The target is the GcrA cell cycle regulator from Streptomyces.

Target sequence: MTDRAAIAKMLRAGATYAEVRAELGVGSDSVTSSVRKEYGIPVVPRPRPHRPAEDTFRLYAQPVDGGHRRWTGPWAGRMPQITLAKKATVSALRVAFRIRTGRDPVGYVRRTCNYPGCVEPGHLADRAERS

Starting binder: SELRRFLREFRRLFDRMLREGIDEEELEAMIRYFNMKMEMYEEEITPELDRMDEEIYERMMRKLEELRRQQ

Computed backbone of the complex, before any changes:
Amino acid sequence: MTDRAAIAKMLRAGATYAEVRAELGVGSDSVTSSVRKEYGIPVVPRPRPHRPAEDTFRLYAQPVDGGHRRWTGPWAGRMPQITLAKKATVSALRVAFRIRTGRDPVGYVRRTCNYPGCVEPGHLADRAERS
Amino acid sequence: SELRRFLREFRRLFDRMLREGIDEEELEAMIRYFNMKMEMYEEEITPELDRMDEEIYERMMRKLEELRRQQ
């Protein structure tokens, strides 16, 4: 059943093409796309679920020779950045420390190796571990 | 270096905040800001700057403990 008004109603409510296919049994996204154009329905970005910080770390902290990890994600100045929920941010160094130790760092986190910008969890120490 | 300039300027700010009165929330924000900057510039640390870091951090922790006891 291809009801263009039903498709338009779903699109105005923010449904994806996959959701329209599943709910209304539309055999192709071509039909749904034509309805969007005909009714002038804008594409509305959906909020994406925030990744746990550890998953973001794993995505961007790429292993390199020497047991180091290079940060390939976003930076805030010289700080490798992980975005949390509600637009909060945290240093990837602090996340790496927490991955290794299971606790929050005391003071600031510092590299213990000589690879510039390394974010390898085993190559980072907080103030307590440096004391 | 940028870290040296930061440490000198931060110490002056902290001294001023102590004279004018600082509350627990303000001090906690200053500590977070300090830690962020130290992490940002950690590759510039020298033995001299490490001593400055330790002195400033110890002073902030002592003040924070003092403020928490006044409750």

Every structure and outcome here is computed rather than measured, and each effect comes from comparing predicted interfaces.

The binder's E39 lies against target R94, Y108 and V109, making a salt bridge with R94 and a hydrogen bond to the V109 backbone. Is E39T predicted to damage binding?

Result: It is; predicted binding suffers badly, and no reliable pose emerges. Threonine is uncharged and probably too short to reach either polar partner. The starting binder remains the current lead.

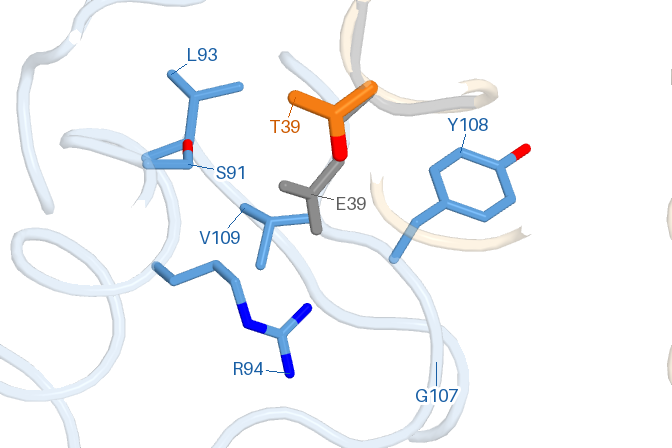
E39T overlaid on the earlier pose, with the old side chain gray, the new one orange and target residues, including R94, Y108 and V109, blue. Each close-up shows one of several predicted models, with close polar atoms joined by dashes; the text goes by what most predictions agree on, which may be fewer bonds.

E39I puts a branched hydrocarbon in place of the same link to target R94 and V109. What is its predicted effect on binding?

Result: Strongly negative. The binder's placement becomes uncertain, suggesting that nonpolar packing cannot replace glutamate's salt bridge and hydrogen bond.

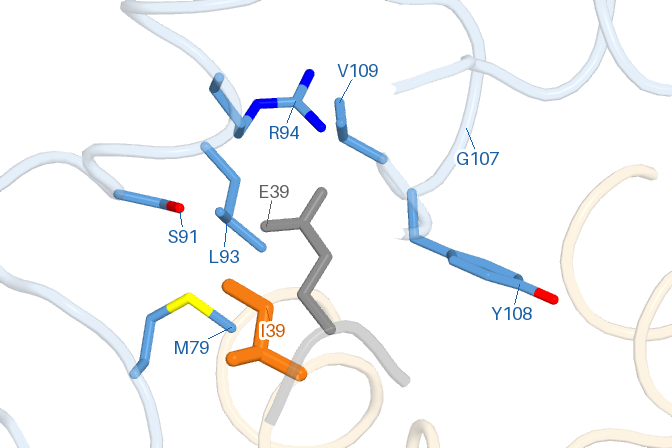
E39I beside target R94, Y108 and V109.

Binder E44 pairs with target R78, while binder Y57 rests on target G107 and R127. Does E44D+Y57M outperform the current lead in predicted binding?

Result: No, it underperforms, with no dependable pose. The shorter acid or the lost ring could be responsible; this variant cannot separate them.

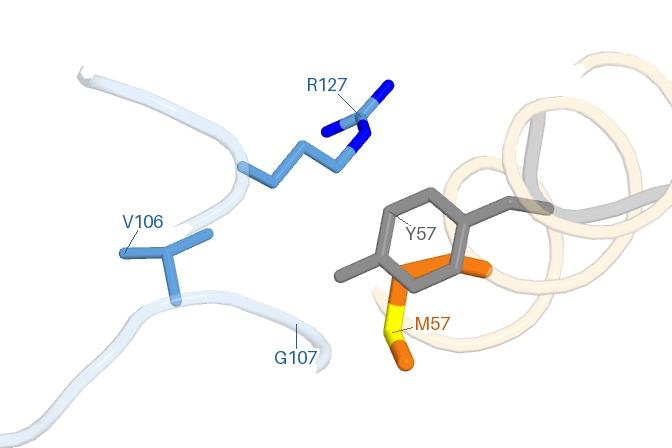
Y57M near target V106, G107 and R127.

Leucine is close in size to the binder's E39, which reaches target R94 and V109. Is E39L expected to damage binding?

Result: It is; modelled binding suffers severely, and the docking is unresolved. Similar bulk apparently cannot stand in for the carboxylate.

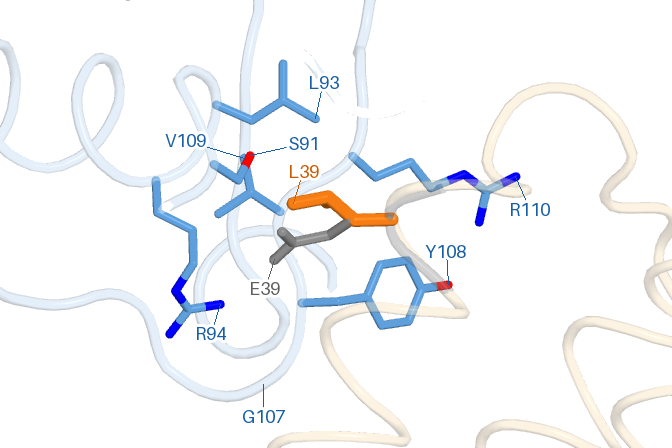
E39L overlaid on the earlier pose, beside target R94, Y108 and V109.

E39G removes the binder side chain that meets target R94, Y108 and V109. What is the computed effect on binding?

Result: Strongly negative, with no trustworthy pose. Glycine offers none of those side-chain interactions, and its flexibility may also loosen the binder's second helix.

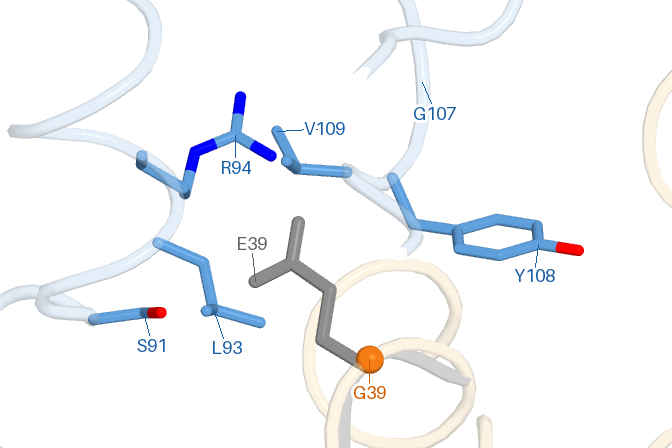
E39G on the earlier pose, near target R94, Y108 and V109.

Binder E42 leans on target R111 and forms a salt bridge with it. Is the E42W variant predicted to outperform the current lead?

Result: No, it underperforms, and its placement is unreliable. Tryptophan's large ring may fit poorly beside this target loop.

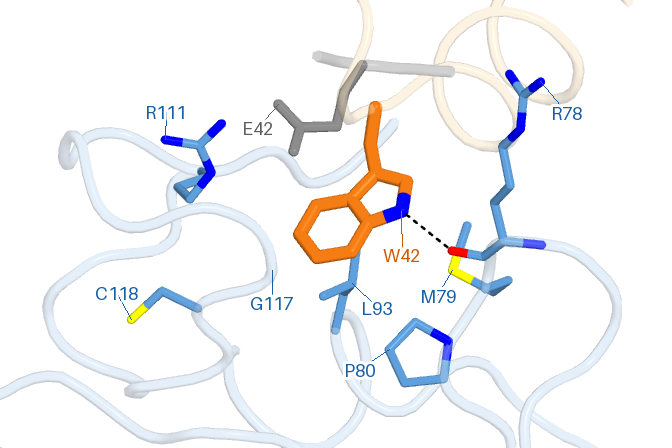
E42W with target M79, L93, R111 and G117.

Binder Y41 sits against target R78. Does Y41R damage modelled binding?

Result: It does, heavily, and no clear binding arrangement remains. An aromatic ring is a good neighbor for arginine, whereas a second positive charge probably repels it.

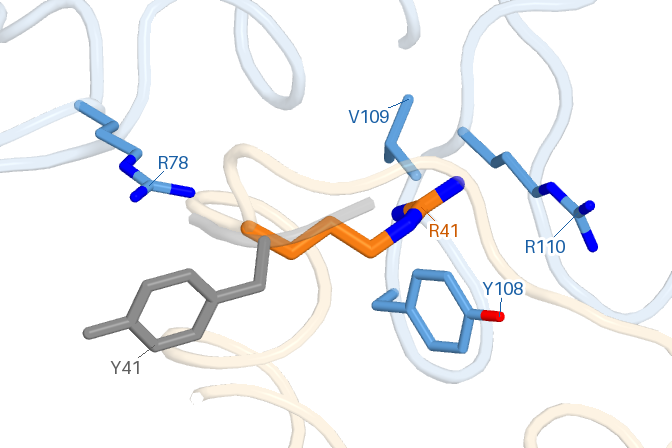
Y41R superimposed on the earlier pose, with target R78, Y108 and R110.

Binder M38 touches target Y108, and I45, in the loop after the binder's second helix, touches target Y108 and R110. What is the predicted effect of M38W+I45Y on binding?

Result: Strongly negative, without a settled pose. Two larger side chains may crowd target Y108, though neither swap can be blamed individually.

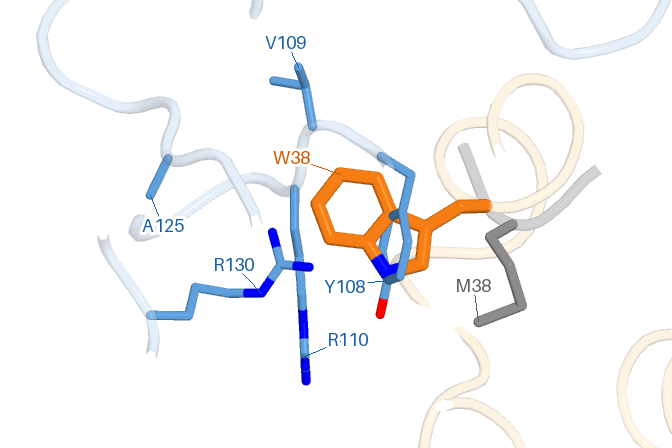
M38W on the earlier pose, near target Y108, R110 and R130.

On the binder's third helix, D50 pairs with target R110, while D53 pairs with target R127 and both touches and hydrogen-bonds to target Y108. Does D50W+D53W outperform the current lead in computed binding?

Result: No, it falls far short and cannot be placed reliably. Together the swaps trade two acids for bulky rings, probably a poor match for these arginines.

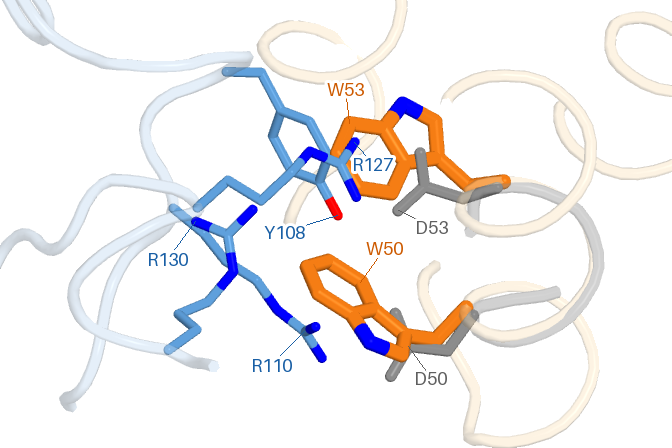
D50W+D53W overlaid on the earlier pose, with target Y108, R110 and R127.

D50Q replaces the binder acid facing target R110 with a neutral amide. Is it predicted to damage binding?

Result: It is; predicted binding suffers, and the pose is in doubt. Glutamine is still polar, so the negative charge seems to matter here.

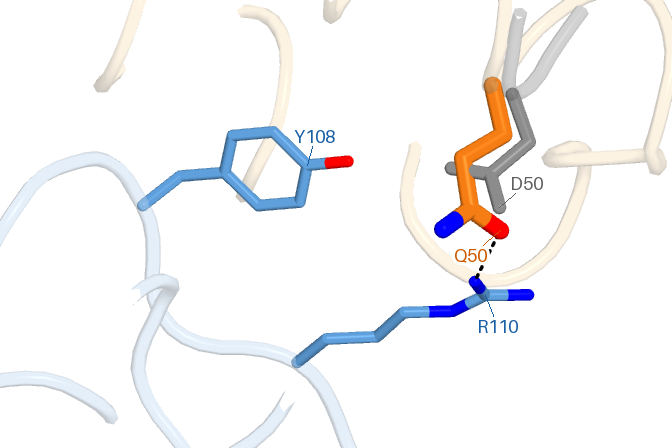
D50Q beside target Y108 and R110.

E42Q turns the binder acid paired with target R111 into an amide of nearly the same shape. What is its modelled effect on binding?

Result: Strongly positive. Q42 hydrogen-bonds to the backbone of target V109 and R111 and rests against R110. An amide can donate as well as accept hydrogen bonds, which probably suits this exposed backbone. That appears to outweigh the lost salt bridge and other losses: binder E39 stops packing against target R94, and binder E43 gives up its packing against target R111 and its bond to the G117 backbone. This variant becomes the current lead.

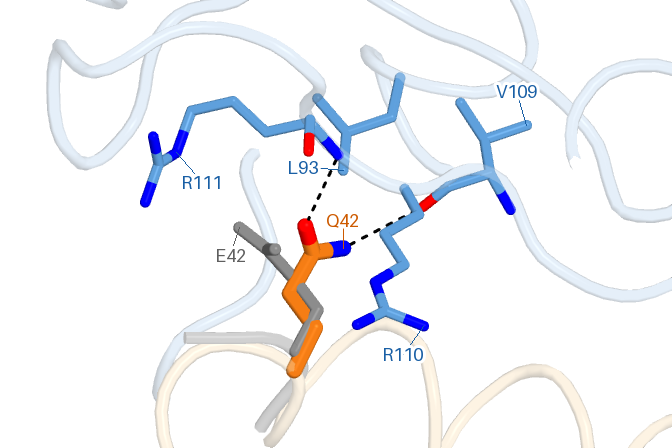
E42Q with target V109, R110 and R111.

In the current lead, binder D50 and E54 form salt bridges with target R110 and R127, respectively. Is D50E+E54D predicted to outperform it?

Result: Yes, it outperforms. Both bridges persist. Binder M36, E39 and D53 gain packing against target M79, R94 and Y108, respectively, while E39 leaves target L93. The altered acid lengths may seat the helices better, but the credit cannot be divided. Both swaps carry forward alongside E42Q.

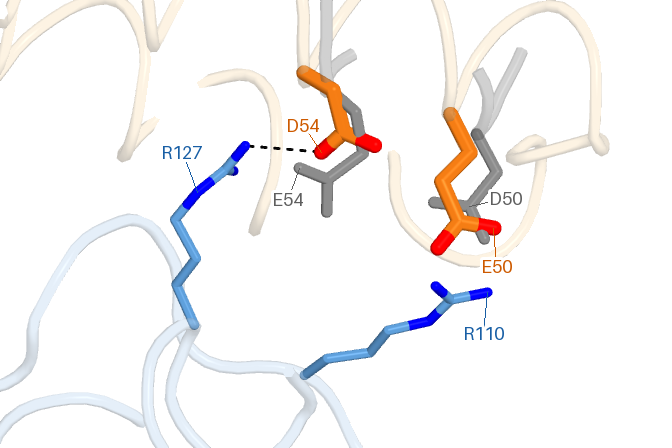
D50E+E54D beside target R110 and R127.

Binder E39 now hydrogen-bonds to target S91 besides engaging R94, Y108 and V109; binder D53 touches target Y108 and pairs with R127. Does E39W+D53Q damage predicted binding?

Result: It does, severely, leaving no credible pose. The earlier single swaps suggest that losing E39 could suffice, and the contribution of D53Q is unknown.

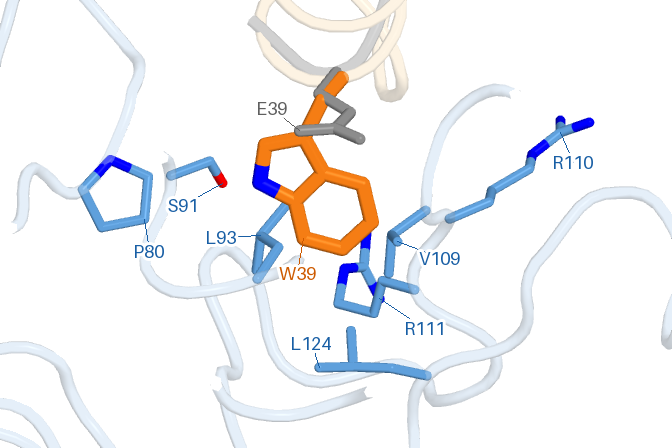
E39W on the earlier pose, among target S91, L93, V109 and R111.

The ring of binder Y57 covers target G107 and R127. What is the predicted effect of Y57N on binding?

Result: Neutral. N57 keeps only the R127 contact. Binder E2 gains a salt bridge to target R78 and binder D53 a hydrogen bond to target Y108, while binder M36 loses target M79 and binder E39 shifts its packing from target R94 to L93. These changes may cancel out, and the swap is not kept.

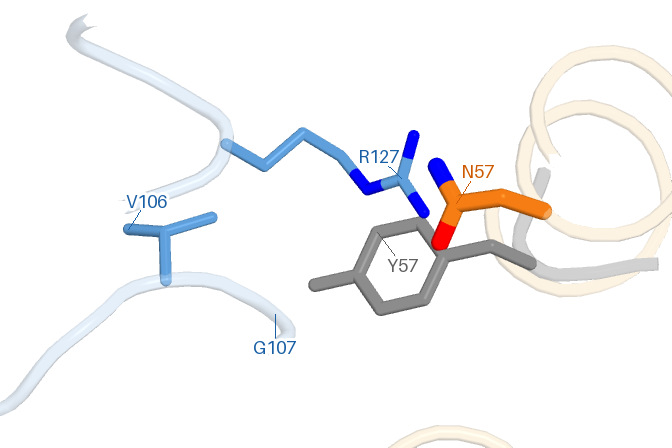
Y57N near target V106, G107 and R127.

Binder E43 makes a salt bridge with target R111. Does E43Q outperform the current lead in modelled binding?

Result: No, it underperforms. Q43 only grazes target P116 and G117. Binder M36 and M40 lose their respective contacts with target M79 and R78, although binder D53 gains a hydrogen bond to target Y108. With binder position 42 already neutral, target R111 probably needs the acid at 43.

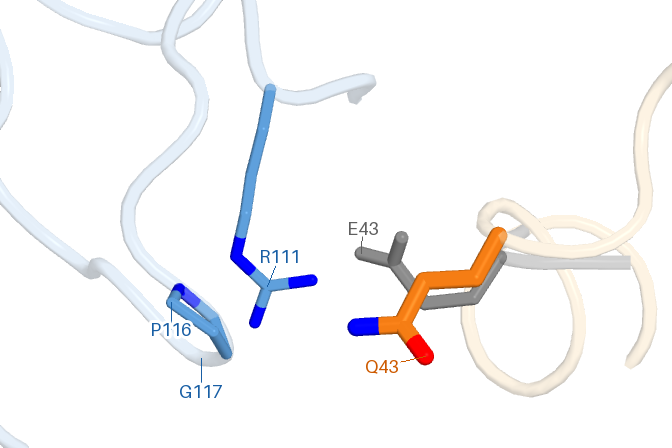
E43Q with target R111, P116 and G117.

Binder M38 contacts target Y108, and binder Q42 lies along target R110, bonding to the backbone on either side. Is M38Y+Q42Y expected to damage binding?

Result: It is; computed binding suffers greatly, and the docking becomes uncertain. Tyrosine probably cannot reproduce the amide's backbone bonds, though added bulk at binder position 38 may also contribute.

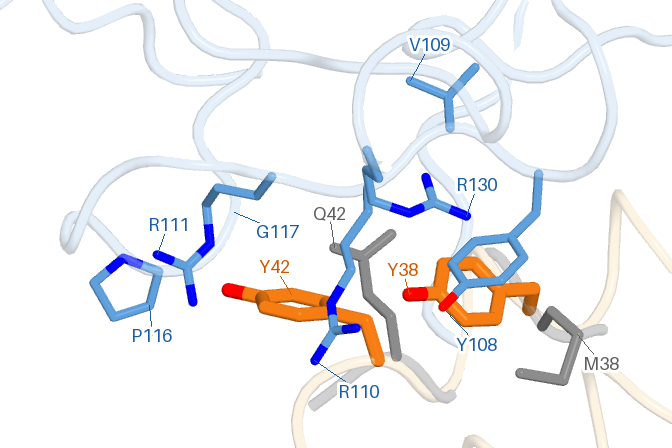
M38Y+Q42Y overlaid on the earlier pose, with target Y108, V109, R110 and R111.

Y57F removes the hydroxyl from the binder ring lying on target G107 and R127. What is its predicted effect on binding?

Result: Positive. F57 keeps both contacts and adds target V106, while binder E50 gains a hydrogen bond to target Y108. The less polar ring may settle more comfortably against the valine. The swap joins the current lead.

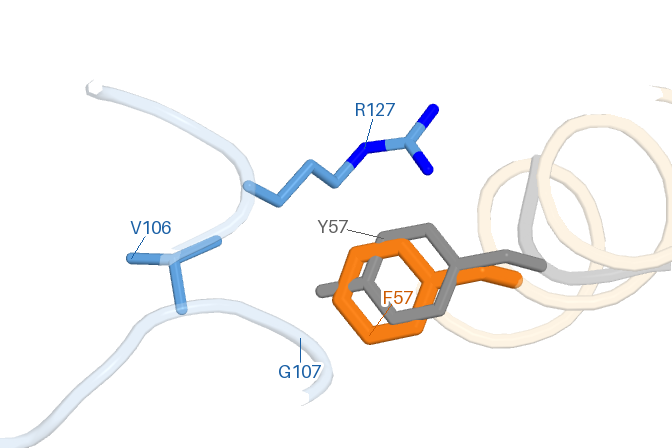
Y57F beside target V106, G107 and R127.

Binder I45 nestles against target Y108 and R110, and binder E58 now pairs with target R127. Is I45F+E58D predicted to outperform the current lead?

Result: No, it underperforms by a wide margin. F45 touches the same two residues, but D58 has no lasting target contact, and the hydrogen bond to target Y108 passes from binder E50 to D53. Lost reach or added bulk could matter, though the contacts do not clearly explain so large a drop.

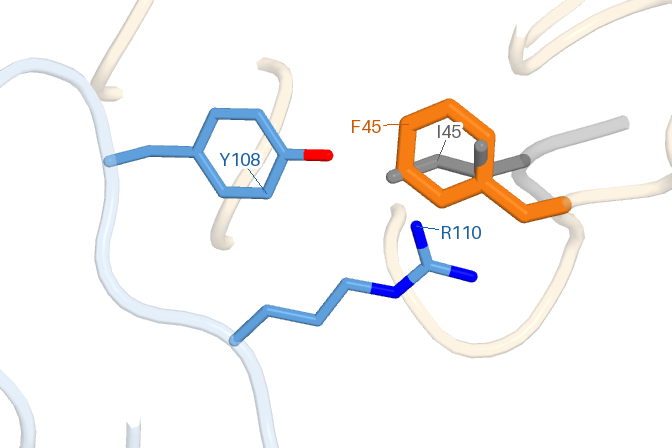
I45F with target Y108 and R110.

I45Q makes the binder side chain against target Y108 and R110 polar. Does it damage modelled binding?

Result: It does; predicted binding suffers. Q45 still touches R110 but trades packing against Y108 for a hydrogen bond. Binder D53 takes over from E50 in bonding to target Y108 and loses its salt bridge with target R127. Nonpolar contact seems more useful at this position than another polar group.

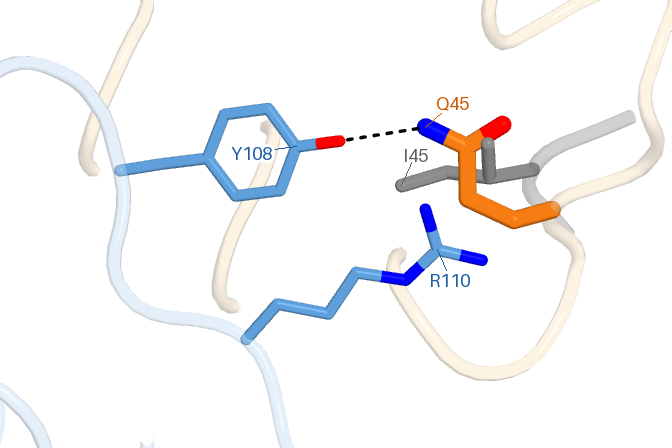
I45Q beside target Y108 and R110.

The best design overall carries E42Q+D50E+E54D+Y57F. Its predicted binding is far better than that of the starting binder, and its interface is modelled with confidence.

Final sequence: SELRRFLREFRRLFDRMLREGIDEEELEAMIRYFNMKMEMYQEEITPELERMDDEIFERMMRKLEELRRQQ

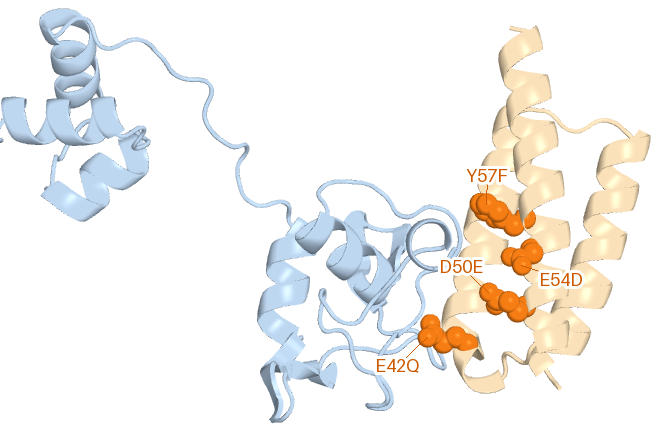
The whole final complex, with the target pale blue, the binder pale orange and the side chains that differ from the start as orange spheres.

The predictions favor a binder that grips the target loop from V106 to R111 with its second and third helices and meets the surrounding arginines with acids. At the center, binder position 39 calls for glutamate, which reaches target S91, R94 and the V109 backbone. Binder position 42 does best with glutamine, whose amide bonds to the target backbone.

Around that center, single swaps support negative charge at binder positions 43 and 50, facing target R111 and R110. In the best design, binder E44 also pairs with target R78, and binder D53, D54 and E58 with target R127, though these positions are changed only in paired swaps. Packing comes from binder M38 and I45 against target Y108, binder Y41 against target R78, and binder position 57, which tolerates asparagine but does best with phenylalanine.

The predictions argue against replacing binder E39, neutralizing position 43 or 50, putting arginine at 41, or making 45 polar. They also disfavor new aromatic bulk at binder position 42 and, on the weaker evidence of paired swaps, at 38, 45, 50 and 53.